An arginine on a strand of the target, a cupin domain-containing protein from Hyphomicrobiales, lay where the two chains of an antibody Fv met, with a lysine and a glutamate close by. All structures and effects described here were computed, and none was measured at the bench.

Target sequence: MEVGVWECTPGRFKAARETNSEICHIVSGRVSLHNSDGTSRDVGPGEMLVLPIGWRREWTIHEKTRKLYILHFMG

Starting Fv: VH: QVQLQQPGAELVMPGASVKLSCKASGYTSTNYYMHWVKQRPGEGLEWIGEIWPLDGDTNDNQKFKGKATLTVDKSSSTAYMQLSSLTSEDSAVYYCARRFYDEKTGSKVDYWGQGTSVTVSS VL: DIQMTQSPSSLSASLGGKVTITCKASQDVYKFLAWYQHKPGKGPRLLIHYSSTLEPGIPSRFSGSGSGRDYSFSISNLEPVDIATYYCLQIYRGATFGAGTKLELK

Co-folded model of the target and the binder:
């Protein structure tokens, strides 16, 4: 199990939870998570995300974003 | 040390197909999108599509649907674009390019292949 | 699809001068807008990403600005090596090039 803080600059990238899961809390910033069907969800400060194993989404980071995260590894 | 290697030229017959390659080295190619771009002589740059090598998911310019098919071979770190039913309009230079994301510097299409010149004989 | 309208299509300017090129997007691209220099026989060269961030090794006489739909790119103190075609590129959704601006020196 890993706990930490991640900070990132604006950008667009695809991320996947192939062998681990993540719970994270958005401390500051603004992001969009893009679904394969073309819909999206905006996430901002105070919101929690649960990213189970097998989760895959494209992220758009609209402004400098800081999150607290917990990674749980299989095994 | 990032390199995108493309063959320099392809000469092909009208009505045929050609499969262009782009071999990536110097980075973990499964983590970043690969883009394909067309340029006809005397014309501008035109985006064809992008592929995420990890799962082969593509986002294609609708204009090239049915003309261009993007694939990847993860084991060889090579992206491919197949052009079908070739005509003189397909004579162009075709580039591959990497879209990179870094948490400090953001997203950019930063490294480009030198391009493959495709000539459809008439 | 996001359309990019780049103006002007061509420019003629004097050594040491300044030029400005604009790109207008059909919708907000949230500063995911880059500028490229393209010379014949070479691959495109990235100059600026994220609207205004200058790439390492690119001279400070190149600059970019803008947000939303409206973006600008400028070259000051023009040099002969700046003869090229310049393109904007949005990468917010898929990617879209502007039509290009051919720069010539008088």

Numbering runs sequentially along each chain rather than by an antibody scheme, making those target residues Arg12, Lys14 and Glu58.

## Candidate 1

Heavy-chain Tyr33Asp came with light-chain Tyr92Asp and Gly94Tyr. Tyr33 had contacted target Lys14 and Glu58, both light-chain residues had made backbone hydrogen bonds to target Arg12, and Tyr92 had rested on target Thr60. Once these edits were introduced, the predicted interaction weakened. No reliable pose emerged to explain why, and the starting design remained the current lead.

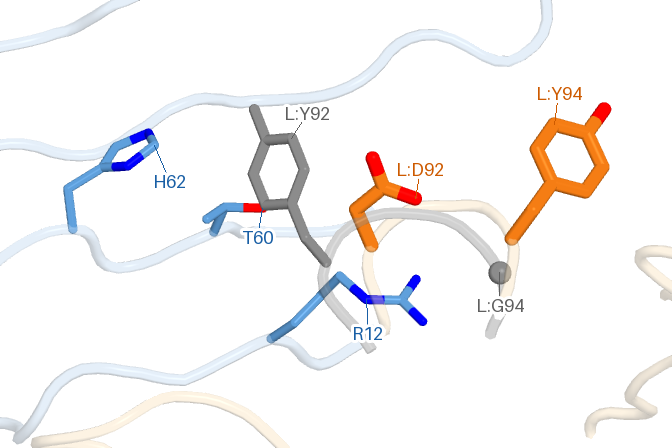
Light-chain Tyr92Asp and Gly94Tyr are overlaid on the earlier pose, with old side chains gray, new ones orange, and target Arg12, Thr60 and His62 blue. These views use one predicted model apiece and draw its polar contacts as dashes; some don't hold up in repeat predictions, and the text doesn't count them.

## Candidate 2

Heavy-chain Trp52Ser removed a CDR-H2 ring that lay against target Lys14. Carrying it, the binder was predicted to bind better than the current lead, which it replaced. The serine only grazed Lys14, but heavy-chain Leu54 and Asp55 now packed there, Asp55 also against target Arg56. Losing bulk probably let the loop settle closer, outweighing lost light-chain contacts with target Thr60 and Arg12.

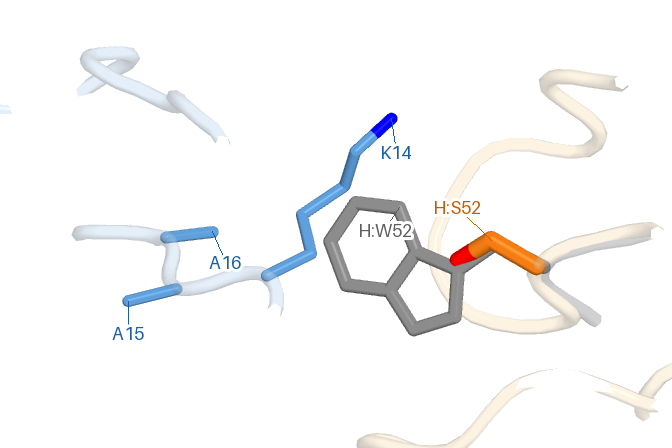
Heavy-chain Trp52Ser is shown beside target Lys14, Ala15 and Ala16.

## Candidate 3

Heavy-chain Glu50Arg reversed a CDR-H2 charge that had formed a salt bridge with target Arg12. From what the model said, it likely diminished binding greatly. The pose was uncertain, but in this setting the new arginine may have been repelled by target Arg12 and heavy-chain Arg99.

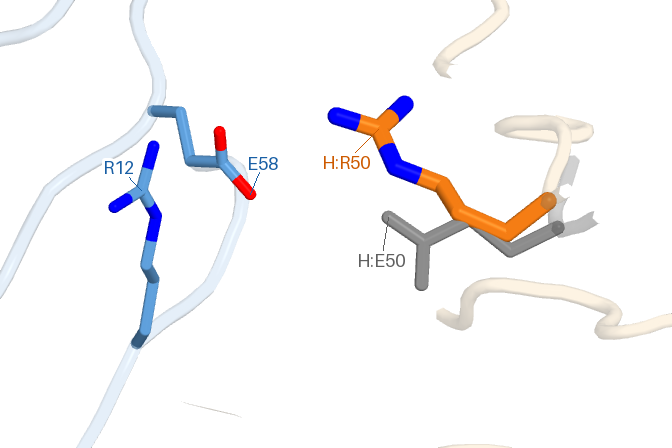
Heavy-chain Glu50Arg is shown with target Arg12 and Glu58.

## Candidate 4

Heavy-chain Ser52Gly and Asp57Glu accompanied light-chain Tyr92Ala. Ser52 had brushed target Lys14, Asp57 had salt-bridged it, and the Tyr92 backbone had bonded to target Arg12. With these edits in place, the modelled interaction weakened sharply. The complex could not be placed reliably, and no single edit could be blamed.

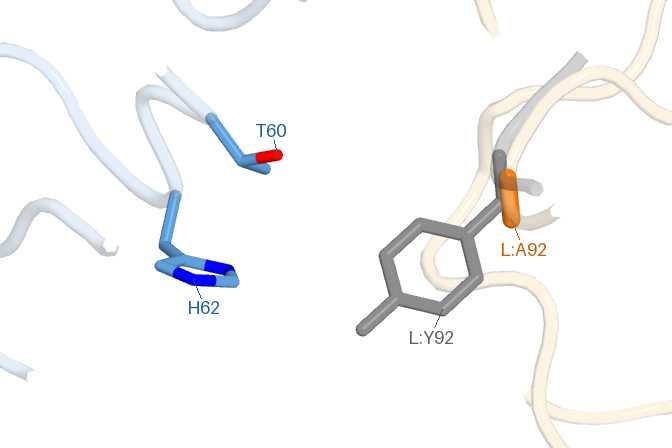
Light-chain Tyr92Ala is overlaid on the earlier pose near target Thr60 and His62.

## Candidate 5

Heavy-chain Asp55Arg replaced a CDR-H2 acid that packed against and salt-bridged target Lys14 and Arg56. This binder was expected to bind far worse than the current lead. There was no trustworthy pose, though a positive side chain facing two positive partners suggested repulsion.

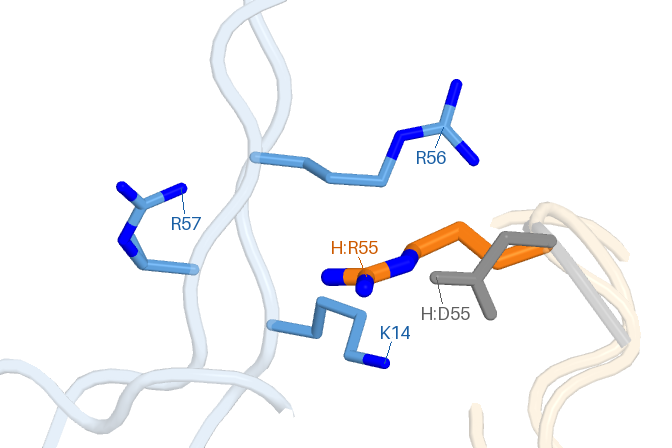
Heavy-chain Asp55Arg is overlaid on the earlier pose near target Lys14, Arg56 and Arg57.

## Candidate 6

Heavy-chain Leu54Val and Tyr101Phe came together. Leu54 had leaned on target Lys14, while Tyr101 in CDR-H3 had covered target Gly11 through Phe13 and hydrogen-bonded to the Thr9 backbone. According to the model, the pair likely diminished binding. Phenylalanine kept the packing and reached target Cys8 but lacked the bonding hydroxyl, and valine fell short of Lys14. Either loss could have outweighed new light-chain contacts with target Thr60 and His62.

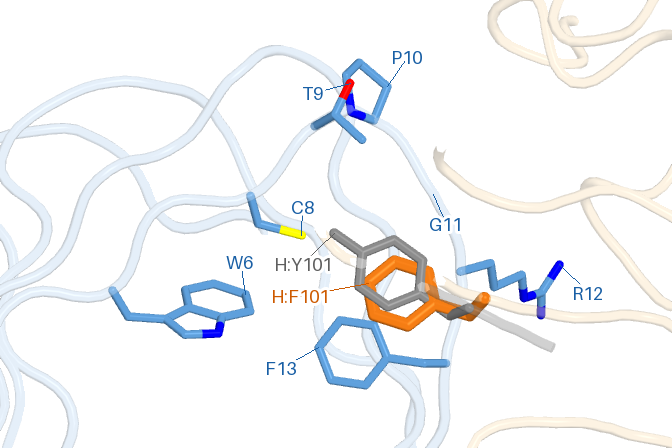
Heavy-chain Tyr101Phe is shown with target Trp6 and Cys8 through Phe13.

## Candidate 7

Heavy-chain Arg99Gly was paired with light-chain Tyr92Glu. Both old residues had hydrogen-bonded to target Arg12, and Arg99 in CDR-H3 had salt-bridged target Glu58 while sitting near Arg12's like charge. Once the pair was introduced, the predicted interaction weakened greatly, leaving no dependable pose. Losing the bridge or loosening the loop with glycine may have contributed, as may the light-chain edit.

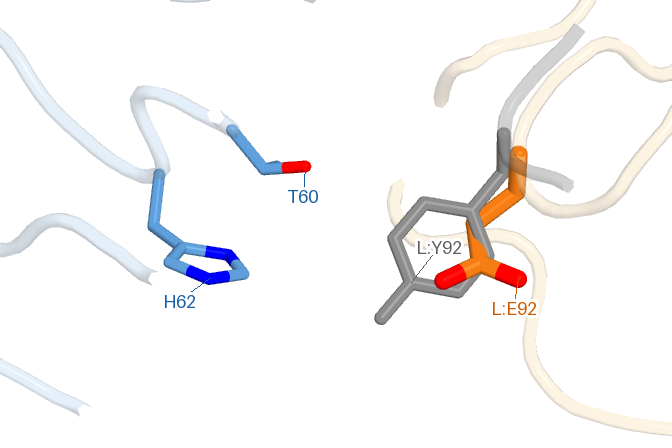
Light-chain Tyr92Glu is overlaid on the earlier pose near target Thr60 and His62.

## Candidate 8

Heavy-chain Pro53Val changed a CDR-H2 residue with no persistent target contact. Carrying it, the binder was computed to bind better, and it became the current lead. Valine made no stable contact either, and heavy-chain Asp55 stopped packing against target Lys14. The contacts did not explain the gain, although removing proline may have relaxed the loop.

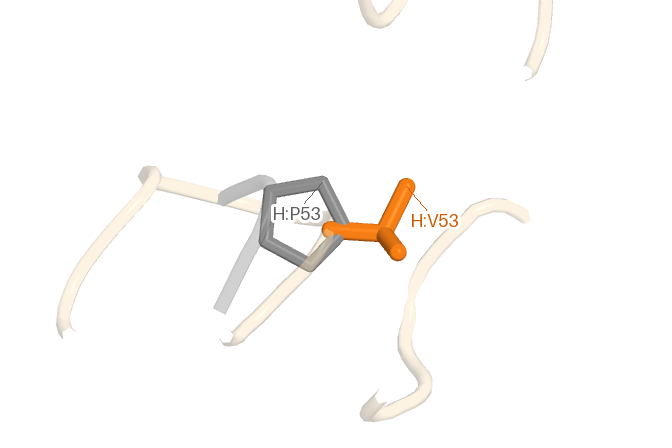
Heavy-chain Pro53Val is shown, with no target residue near enough to draw.

## Candidate 9

Heavy-chain Glu50Arg returned, with light-chain Arg93Ser and Gly94Val in CDR-L3. By now all three old residues only skimmed target Arg12. From what the model said, the combination likely enhanced binding, and it was carried forward.

Arg50 took over the salt bridge to target Glu58 from heavy-chain Arg99, whose charge no longer crowded Arg12. Since Glu50Arg had fared badly alone, its effect apparently depended on context, perhaps the removal of a light-chain positive charge or the earlier CDR-H2 edit.

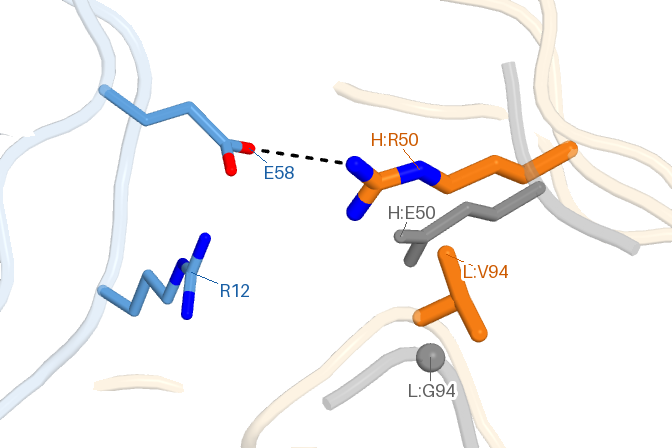
Heavy-chain Glu50Arg and light-chain Gly94Val are shown with target Arg12 and Glu58.

## Candidate 10

Light-chain Tyr50Leu replaced a CDR-L2 ring resting on target Pro10. Once it was introduced, the computed interaction weakened. Leucine made only glancing contact with target Thr9 and Pro10, and new heavy-chain backbone bonds to Thr9 did not compensate. Aromatic faces stack well against proline, which a branched side chain probably could not reproduce.

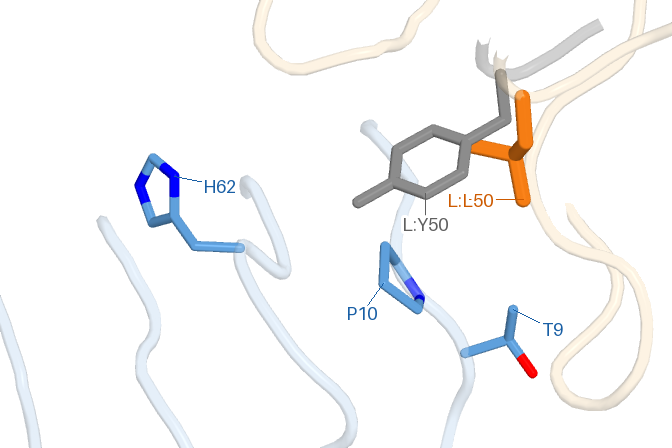
Light-chain Tyr50Leu is shown with target Thr9, Pro10 and His62.

## Candidate 11

Heavy-chain Tyr33Asn shortened the CDR-H1 residue that hydrogen-bonded to target Glu58. With it, the binder was predicted to bind far worse than the current lead. Asparagine found no lasting partner, and heavy-chain Asn31, Leu54 and Asp55 each lost a contact with target Lys14. The tyrosine seemed both to reach Glu58 and to support the loops around Lys14.

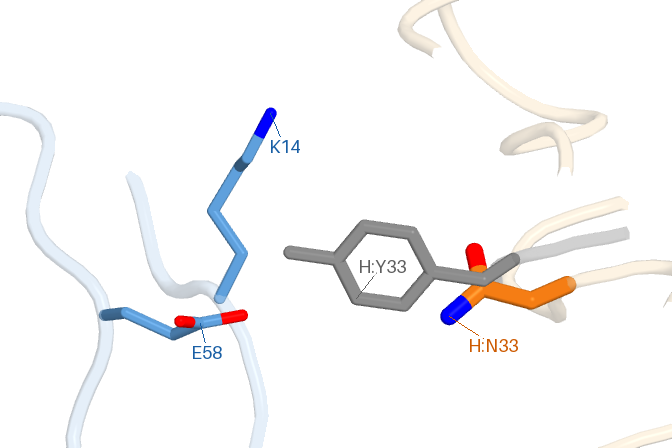
Heavy-chain Tyr33Asn is shown with target Lys14 and Glu58.

## Candidate 12

Heavy-chain Arg99Glu came with light-chain Tyr30Asn. Arg99 had bonded to the backbone of target Arg12, and Tyr30 in CDR-L1 had lain against target His62. The model indicated that the pair likely enhanced binding, making this the current lead.

Glu99 packed against and salt-bridged Arg12, while Asn30 hydrogen-bonded to the His62 backbone. With heavy-chain Arg50 serving target Glu58, position 99 was plausibly free to complement Arg12, though neither edit was tested alone.

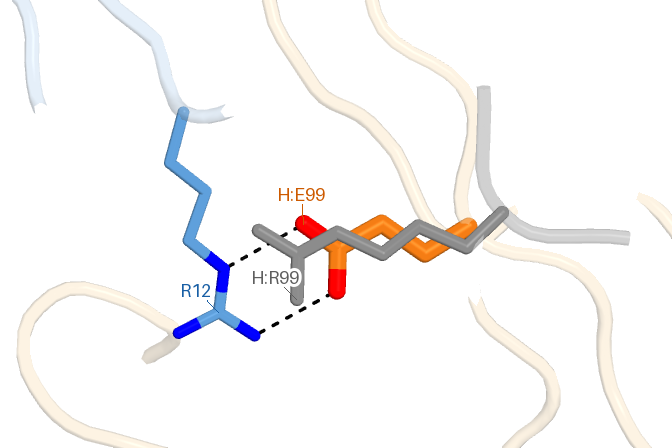
Heavy-chain Arg99Glu is shown with target Arg12.

## Candidate 13

Heavy-chain Asn31Asp, Ser52Gly and Asp55Ser all lay around target Lys14. Asn31 had bonded to its backbone, Ser52 had brushed it, and Asp55 had salt-bridged both it and target Arg56. After these edits, the modelled interaction weakened severely. None of the new residues held Lys14, and heavy-chain Leu54 slipped off it too. The lost salt bridges were a plausible cause, but were not isolated.

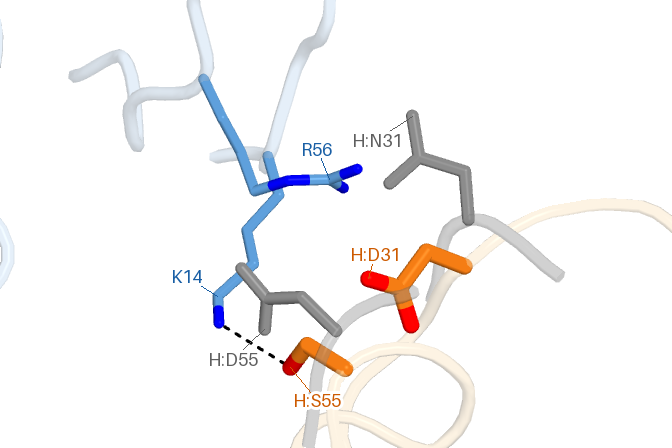
Heavy-chain Asp55Ser and Asn31Asp are shown with target Lys14 and Arg56.

## Candidate 14

Heavy-chain Ser52Asn enlarged a residue that scarcely reached target Lys14. Carrying it, the binder was expected to bind far worse than the current lead. No credible pose was available, but together with the tryptophan result this suggested that the loop had little room for more than serine.

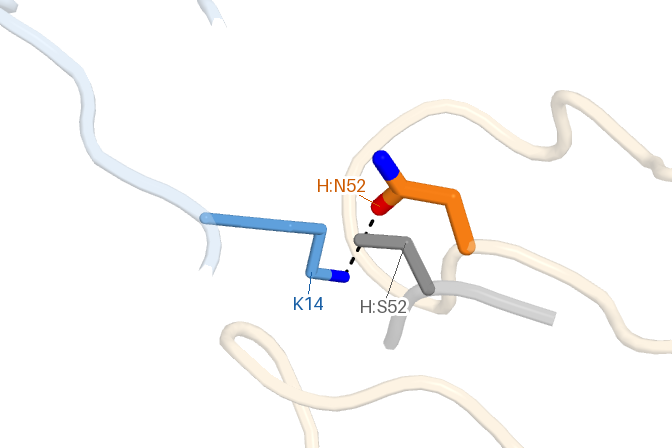
Heavy-chain Ser52Asn is shown with target Lys14.

## Candidate 15

Heavy-chain Asp57Asn, Glu99Asp and Glu103Arg altered three acids. Asp57 had salt-bridged target Lys14 and Arg56, Glu99 had paired with target Arg12, and Glu103 had contacted target Trp6, Cys8 and Thr9. By the model's account, the set likely diminished binding greatly.

Asn57 made only a hydrogen bond to Lys14, and Asp99 apparently could not reach Arg12. Arg103 kept the packing and backbone bonds but lost a hydrogen bond to Trp6. The missing salt bridges seemed the likeliest explanation.

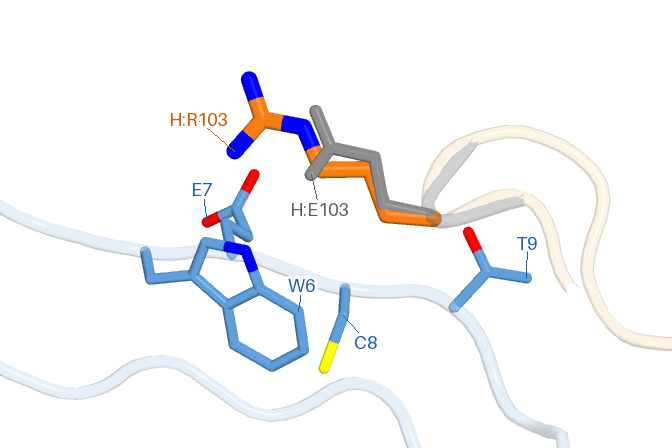
Heavy-chain Glu103Arg is shown with target Trp6, Glu7, Cys8 and Thr9.

## The best design

Candidate 12 was best overall, with a confidently modelled interface and far better predicted binding than the start. It carried heavy-chain Glu50Arg, Trp52Ser, Pro53Val and Arg99Glu, plus light-chain Tyr30Asn, Arg93Ser and Gly94Val.

Final Fv: VH: QVQLQQPGAELVMPGASVKLSCKASGYTSTNYYMHWVKQRPGEGLEWIGRISVLDGDTNDNQKFKGKATLTVDKSSSTAYMQLSSLTSEDSAVYYCAREFYDEKTGSKVDYWGQGTSVTVSS VL: DIQMTQSPSSLSASLGGKVTITCKASQDVNKFLAWYQHKPGKGPRLLIHYSSTLEPGIPSRFSGSGSGRDYSFSISNLEPVDIATYYCLQIYSVATFGAGTKLELK

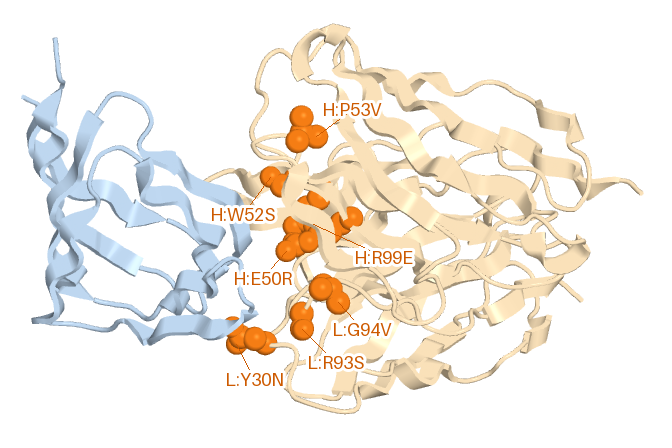
The final complex shows the target in pale blue, the binder in pale orange, and side chains changed from the start as orange spheres.

## What this target wanted

The predictions favored matched charges with enough reach: heavy-chain Asp55 and Asp57 against target Lys14 and Arg56, heavy-chain Glu99 against target Arg12, and heavy-chain Arg50 against target Glu58. That arginine was favored only alongside other edits, so neighboring charges were best judged together.

They also favored tyrosines at heavy-chain 33, bonding to target Glu58, and light-chain 50, covering target Pro10. Less direct evidence supported heavy-chain Tyr101 along target Thr9 to Phe13 and heavy-chain Leu54 on target Lys14. Heavy-chain Ser52 and Val53 were preferred despite making little or no contact.

The changes to avoid, by these predictions, were removing or reversing the acids facing target Lys14, enlarging heavy-chain Ser52, trading the interface tyrosines for smaller side chains, and probably shortening heavy-chain Glu99.